Researcher: The target is a Tyr recombinase domain-containing protein: MTLLLGGVIDINKKCVALSQEEYQRSIELLRNGFMLSGVLVKPNERIATIEVLQATLGLRLGDILKLKLSSFIRDGDRYRLDIREEKTGKIRNFTVPNEVYSFVQDYCIEGGISKDAKLFDISKRQVERHLNKVFMKMELPLRSYGSHSYRKFFATKVYTDSEFNAELVRVLLQHSSLNTTQRYLSIGTKQIEDALARTVSNLI

The starting design is a 77-residue minibinder: MTPEERRERLVEEALRGLRPGILLAIRNGSLDPFFDALIDADDRVKDDPEAARAFYARGNEIGRRDLPEALRRRAAR

How does it sit?

Modeller: Every structure and binding outcome here is predicted, and none is measured. The binder uses its second and third helices. On the second, Leu31, Phe34 and Phe35 gather around target Tyr159, while Asp32 and Asp42 form salt bridges with target Lys152 and Arg170. The third follows the target's surface around Phe164 and Ala166. This design is the first template, the best so far against which a trial is compared.

Researcher: True or false: with isoleucine 39 to leucine, arginine 53 to glutamate and isoleucine 62 to alanine, the binder no longer binds as well as the template.

Modeller: True, it is predicted to bind far less well. Ile39 rests against target Arg170, Arg53 grazes target Tyr184 and Ser186, and Ile62 has no lasting contact. The variant has no reliable placement, and any of the three mutations could be responsible.

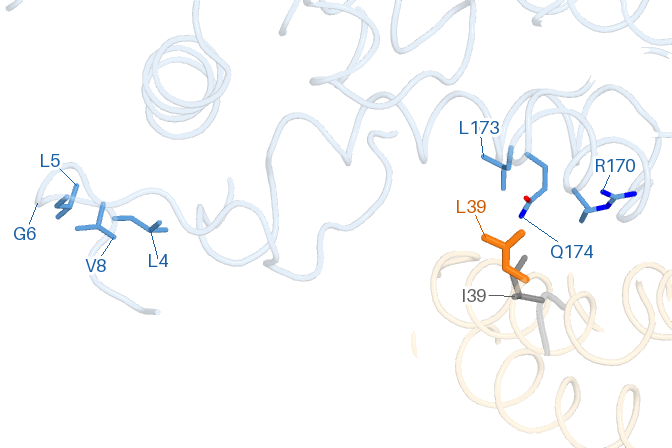
Isoleucine 39 to leucine near target Arg170 and Leu173, with the old side chain gray, the new one orange and target residues blue. Here and below, any dashes link polar atoms that lie close in one sampled model; the discussion ignores those that don't recur across predictions.

Researcher: Are phenylalanine 34 to tyrosine, phenylalanine 35 to leucine and aspartate 43 to asparagine expected to increase affinity?

Modeller: No, a large decrease is expected. Both phenylalanines touch target Tyr159, and Phe35 also reaches target Ala155, Thr156 and Val169. Asp43 only skims target Arg170. Altering both rings may disturb this hydrophobic cluster, and no convincing complex emerges.

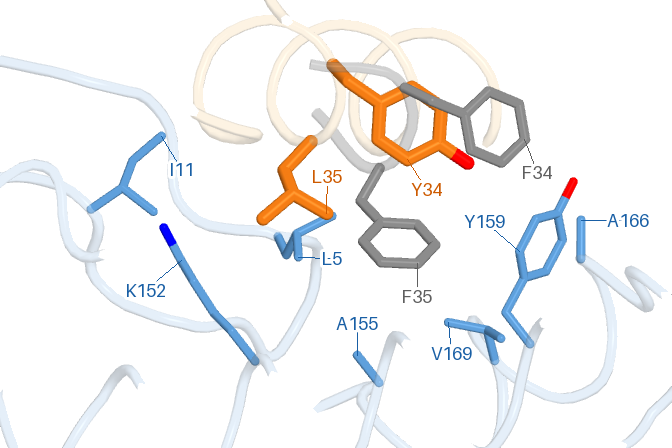
Phenylalanine 34 to tyrosine and phenylalanine 35 to leucine, overlaid on the template's pose near target Tyr159.

Researcher: Does the variant with aspartate 32 to glutamine, phenylalanine 35 to methionine and leucine 71 to asparagine enhance binding?

Modeller: No, it sharply reduces predicted binding, and the pose becomes uncertain. Glutamine lacks the charge that pairs with target Lys152, methionine replaces a rigid ring with a flexible chain, and asparagine is polar where Leu71 meets target Thr160 and Phe164. Their effects cannot be separated.

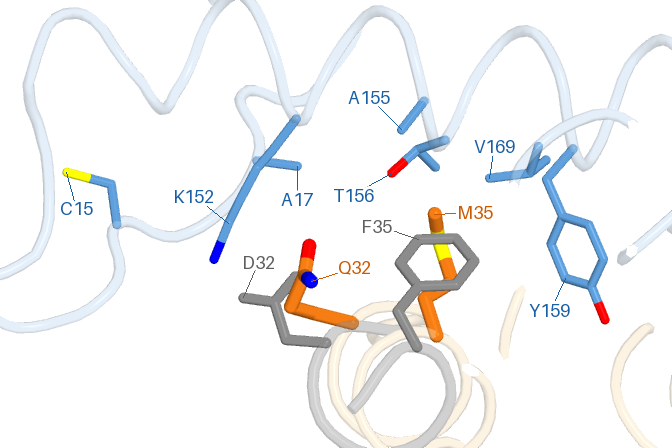
Aspartate 32 to glutamine and phenylalanine 35 to methionine near target Lys152 and Tyr159.

Researcher: Does alanine 52 to isoleucine make this a weaker binder?

Modeller: No, predicted binding is about the same, so the template stays. Ala52, on the third helix, makes no steady contact, and isoleucine just brushes target Arg183. The extra bulk seems too peripheral to matter.

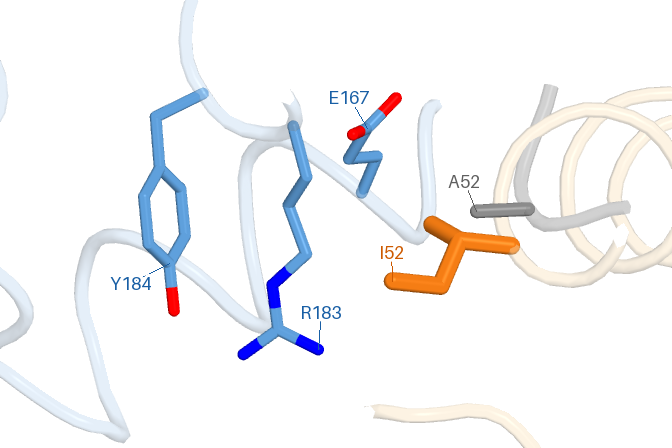
Alanine 52 to isoleucine near target Arg183 and Tyr184.

Researcher: Is complex formation favoured or disfavoured by leucine 38 to glutamate?

Modeller: Strongly disfavoured in the prediction. Leu38 lies against target Ala166, and with glutamate the binder finds no dependable position. A carboxylate probably pays heavily for losing water beside a methyl group that cannot compensate its charge.

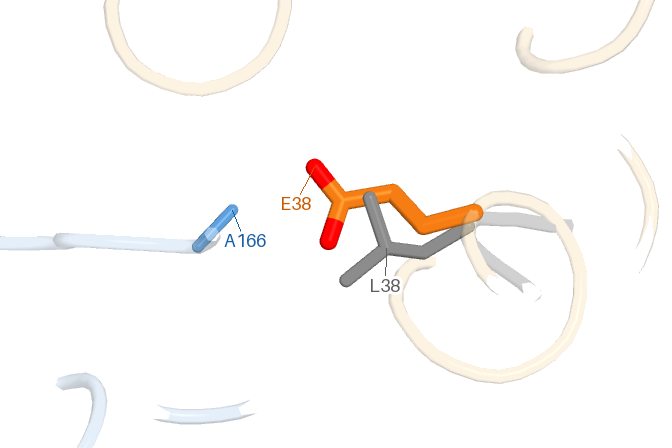
Leucine 38 to glutamate, overlaid on the template's pose beside target Ala166.

Researcher: Can you tell me whether leucine 31 to methionine, tyrosine 56 to isoleucine and leucine 71 to alanine improve or worsen binding?

Modeller: They greatly worsen predicted binding, leaving no trustworthy pose. Leu31 contacts target Thr156 and Tyr159, Tyr56 covers target Ala166, Glu167 and Leu185, and Leu71 touches target Phe164. Two of these side chains shrink, which may remove too much packing.

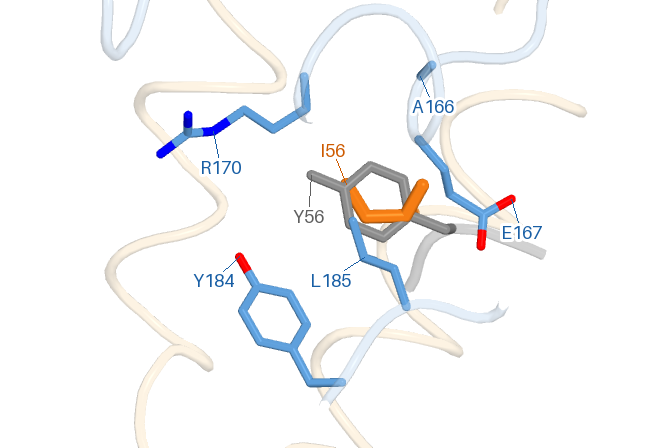
Tyrosine 56 to isoleucine, overlaid on the template's pose near target Ala166, Glu167 and Leu185.

Researcher: True or false: with phenylalanine 35 to isoleucine alone, the binder no longer binds as well as the template.

Modeller: True, predicted binding is much weaker. The ring spans target Ala155, Thr156, Tyr159 and Val169, whereas the isoleucine variant cannot be placed with confidence. With its present neighbours, the shorter, branched side chain may fill that space poorly.

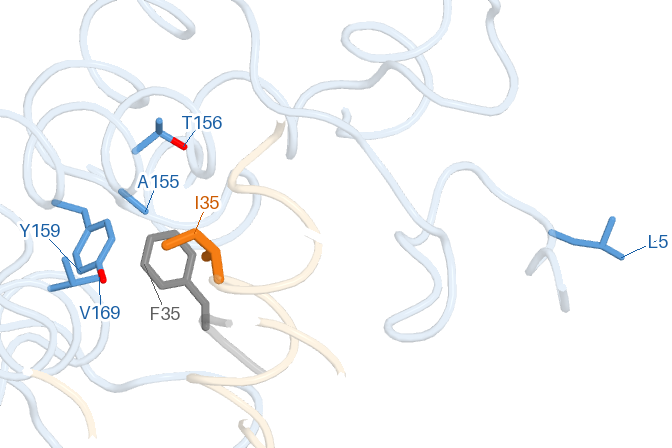
Phenylalanine 35 to isoleucine near target Ala155, Tyr159 and Val169.

Researcher: Are phenylalanine 34 to isoleucine, phenylalanine 35 to serine and aspartate 42 to lysine expected to increase affinity?

Modeller: No, a steep decrease is expected, with no settled pose. Both rings beside target Tyr159 disappear, and serine offers little hydrophobic surface. Lysine also puts a positive charge where aspartate paired with target Arg170. Each could contribute.

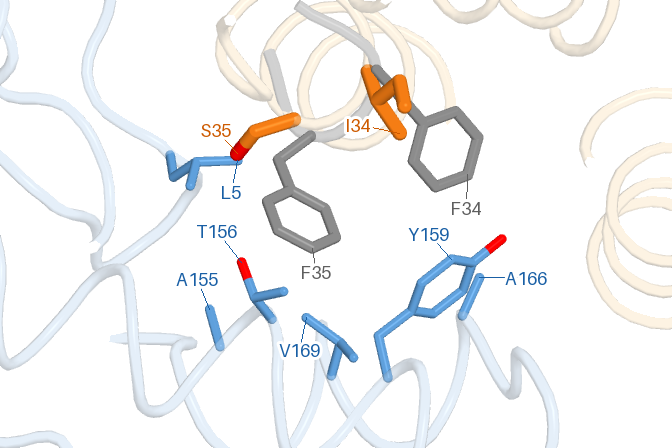
Phenylalanine 34 to isoleucine and phenylalanine 35 to serine, overlaid on the template's pose near target Tyr159.

Researcher: Does the variant with phenylalanine 35 to glutamate, alanine 41 to methionine and aspartate 42 to alanine enhance binding?

Modeller: No, modelled binding falls a long way. Glutamate brings charge to a largely nonpolar patch, Ala42 cannot form a salt bridge with target Arg170, and Ala41 has no regular contact to begin with. Burying the charge is a plausible cause, but the placement is too uncertain to tell.

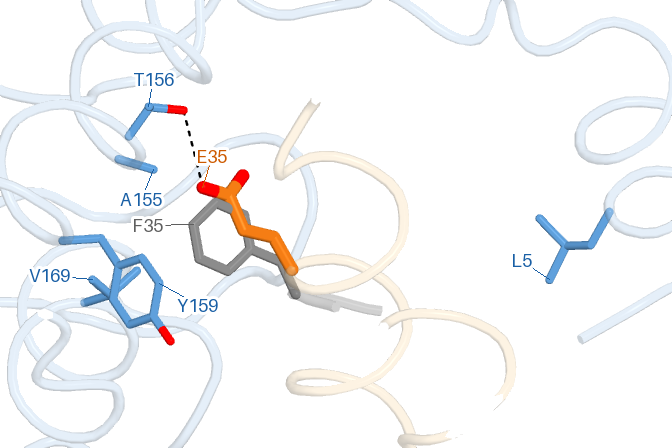
Phenylalanine 35 to glutamate near target Ala155, Tyr159 and Val169.

Researcher: Do aspartate 36 to serine, leucine 38 to phenylalanine and lysine 46 to arginine make this a weaker binder?

Modeller: Yes, far weaker by prediction, with no clear docking arrangement. Of the three, only Leu38 consistently touches the target, at Ala166. A ring might crowd that spot, although the mutation is not isolated.

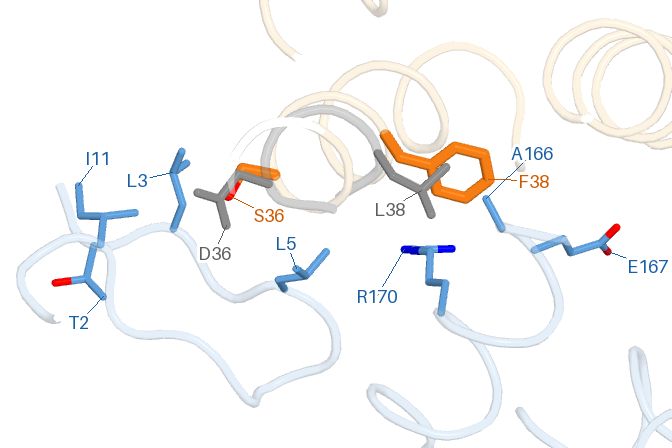
Aspartate 36 to serine and leucine 38 to phenylalanine, with target Ala166, Glu167 and Arg170.

Researcher: Is complex formation favoured or disfavoured by phenylalanine 34 to alanine, phenylalanine 35 to isoleucine and aspartate 42 to alanine?

Modeller: Favoured, the prediction says, and this becomes the template. Ala34 gives up the contact with target Tyr159. Ile35 keeps target Ala155 and Tyr159, and Ala42 still touches target Arg170, without the salt bridge. Elsewhere, binder Leu31 trades target Tyr159 for Phe164, binder Asp32 moves to target Val16, and binder Asp36 takes over the salt bridge with target Lys152.

Isoleucine 35 alone is predicted to be harmful, so its context matters. Perhaps the smaller side chains together let the helix settle differently, but no single mutation can take the credit.

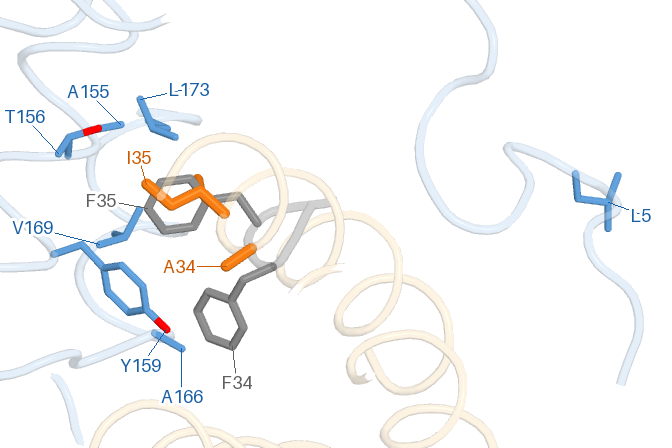
Phenylalanine 34 to alanine and phenylalanine 35 to isoleucine near target Ala155 and Tyr159.

Researcher: Can you tell me whether tyrosine 56 to isoleucine improves or worsens binding on this template?

Modeller: It worsens predicted binding greatly. Tyr56 lies across target Ala166, Glu167 and Leu185, and here it hydrogen-bonds to target Arg170. Isoleucine has neither the broad ring nor the hydroxyl, which probably explains why the pose is no longer well defined.

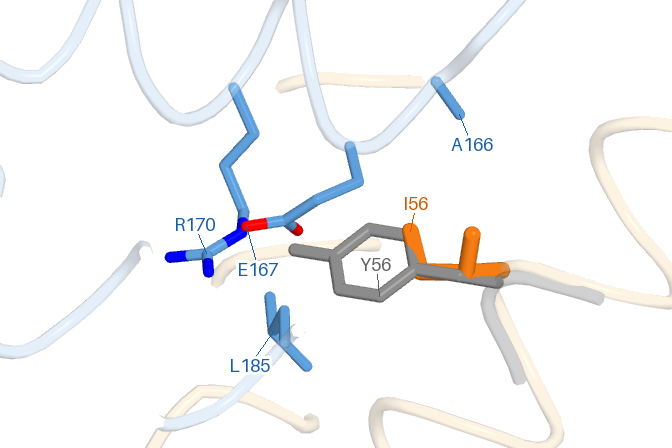
Tyrosine 56 to isoleucine near target Ala166, Glu167, Arg170 and Leu185.

Researcher: True or false: with alanine 52 to methionine, asparagine 60 to leucine and arginine 64 to isoleucine, the binder no longer binds as well as the template.

Modeller: True, predicted binding is far poorer and the placement unreliable. Ala52 only grazes target Leu185. Asn60 and Arg64, however, hydrogen-bond to the target backbone at Ala166 and Glu163, respectively. Hydrocarbon side chains cannot make those bonds and may leave the backbone groups without partners.

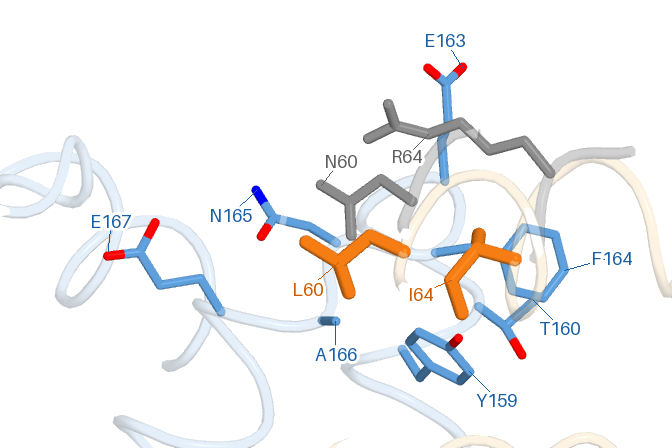
Asparagine 60 to leucine and arginine 64 to isoleucine, overlaid on the template's pose near target Glu163 and Ala166.

Researcher: Are proline 33 to isoleucine, asparagine 60 to leucine and glycine 63 to valine expected to increase affinity?

Modeller: No, a large drop is expected, without a credible pose. Pro33 has no stable contact. Leucine again removes the bond to target Ala166, and valine adds bulk where Gly63 just meets target Tyr159 and Phe164. Either could matter.

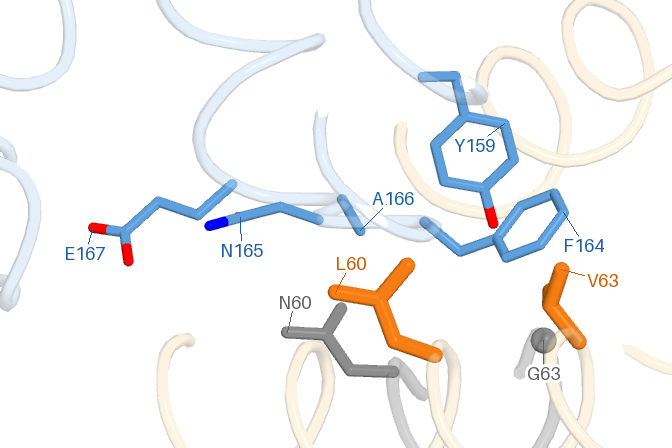
Asparagine 60 to leucine and glycine 63 to valine, overlaid on the template's pose near target Phe164 and Ala166.

Researcher: Does the variant with glutamate 13 to isoleucine, aspartate 32 to proline and aspartate 36 to glutamate enhance binding?

Modeller: No, computed binding is much reduced and the pose doubtful. Glu13, on the first helix, makes no persistent contact. Asp32 touches target Val16 and hydrogen-bonds to the backbone of target Ala17, a bond proline is unlikely to keep. Glu36 retains the charge for target Lys152, but its extra length may suit the salt bridge less well.

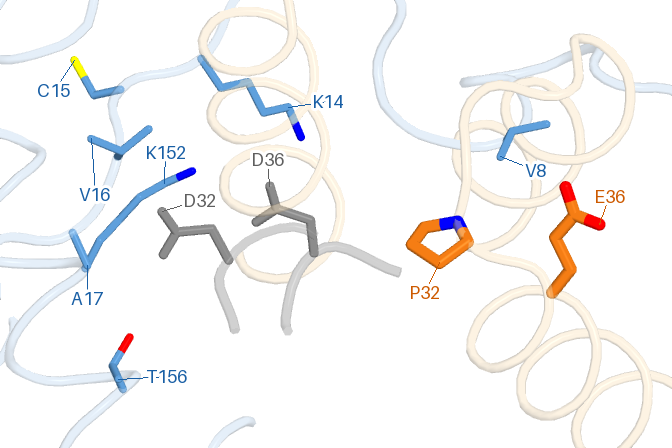
Aspartate 32 to proline and aspartate 36 to glutamate, overlaid on the template's pose near target Ala17 and Lys152.

Researcher: Does aspartate 43 to tyrosine make this a weaker binder?

Modeller: Yes, much weaker in the prediction. In this template Asp43 supplies the salt bridge to target Arg170. Tyrosine is bulky and uncharged, and the variant has no secure placement, which suggests that this charge pair matters.

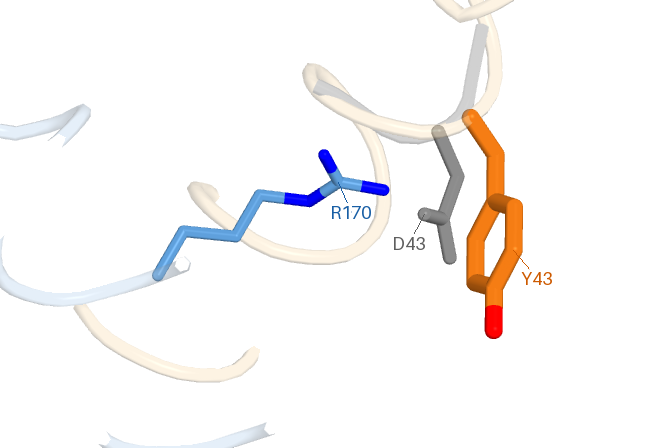
Aspartate 43 to tyrosine, overlaid on the template's pose beside target Arg170.

Researcher: Is complex formation favoured or disfavoured by proline 20 to glutamate?

Modeller: It is predicted to be favoured, and the mutation joins the template. Neither residue at this first-helix position steadily touches the target, so direct contacts do not explain the gain. Binder Leu38 does pick up target Val169, and binder Asn60 picks up target Asn165. Replacing proline may ease the helix and subtly adjust the fit.

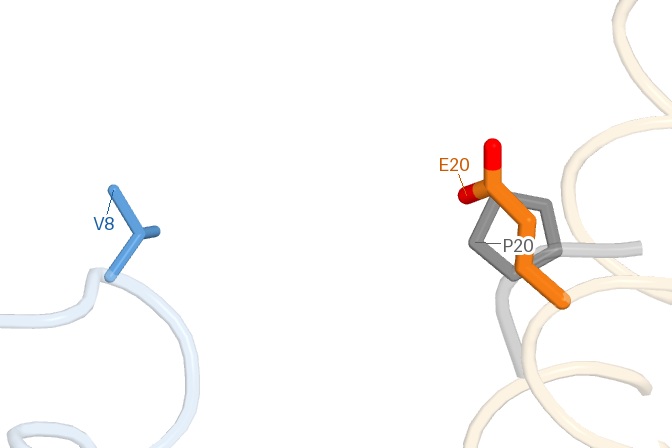
Proline 20 to glutamate, with target Val8.

Researcher: Can you tell me whether isoleucine 39 to leucine, tyrosine 56 to glutamate and glycine 63 to methionine improve or worsen binding?

Modeller: They worsen predicted binding severely, and no firm pose remains. Ile39 now rests on target Leu173. Glutamate replaces the ring at 56 with a negative charge near target Glu167, and methionine may crowd target Tyr159 and Phe164. The loss cannot be pinned on one mutation.

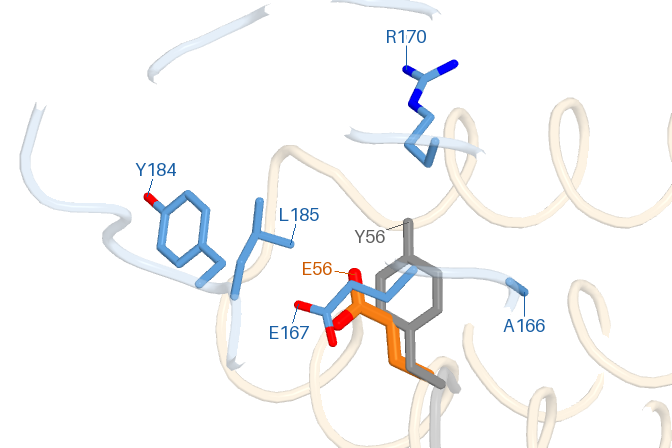
Tyrosine 56 to glutamate, overlaid on the template's pose near target Ala166 and Glu167.

Researcher: Which design is best overall?

Modeller: The one carrying proline 20 to glutamate, phenylalanine 34 to alanine, phenylalanine 35 to isoleucine and aspartate 42 to alanine. It is predicted to bind far better than the start, with a confidently modelled interface.

Its sequence is: MTPEERRERLVEEALRGLREGILLAIRNGSLDPAIDALIDAADRVKDDPEAARAFYARGNEIGRRDLPEALRRRAAR

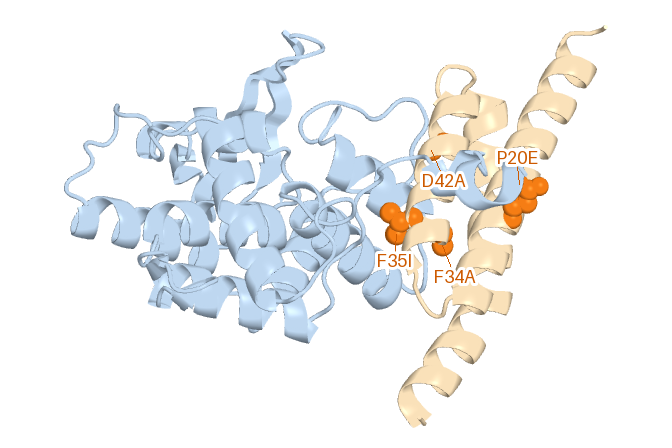
The final complex, with the target pale blue, the binder pale orange and side chains that differ from the start as orange spheres.

Researcher: What does this target want from a binder?

Modeller: The predictions favour a hydrophobic centre with polar anchors around it. Binder Ile35 and Leu38 cover target Ala155, Tyr159, Ala166 and Val169, flanked by binder Leu31 and Ile39. Isoleucine at 35 is favoured in combination with alanines at 34 and 42. On the third helix, binder Leu67, Pro68 and Leu71 surround target Phe164, and binder Tyr56 lays its ring over target Ala166 and Glu167.

Binder Asp36 and Asp43 provide negative charges for target Lys152 and Arg170, while binder Asp32, Asn60 and Arg64 hydrogen-bond to the target backbone. Outside the interface, glutamate is favoured over proline at binder position 20.

The clearest things to avoid in the binder are glutamate at 38, isoleucine at 56, tyrosine at 43, and isoleucine at 35 without its accompanying mutations. Less certainly, since these mutations come only in groups, the predictions argue against polar residues at 35, bulk at 63, and hydrophobic replacements for the backbone hydrogen bonds.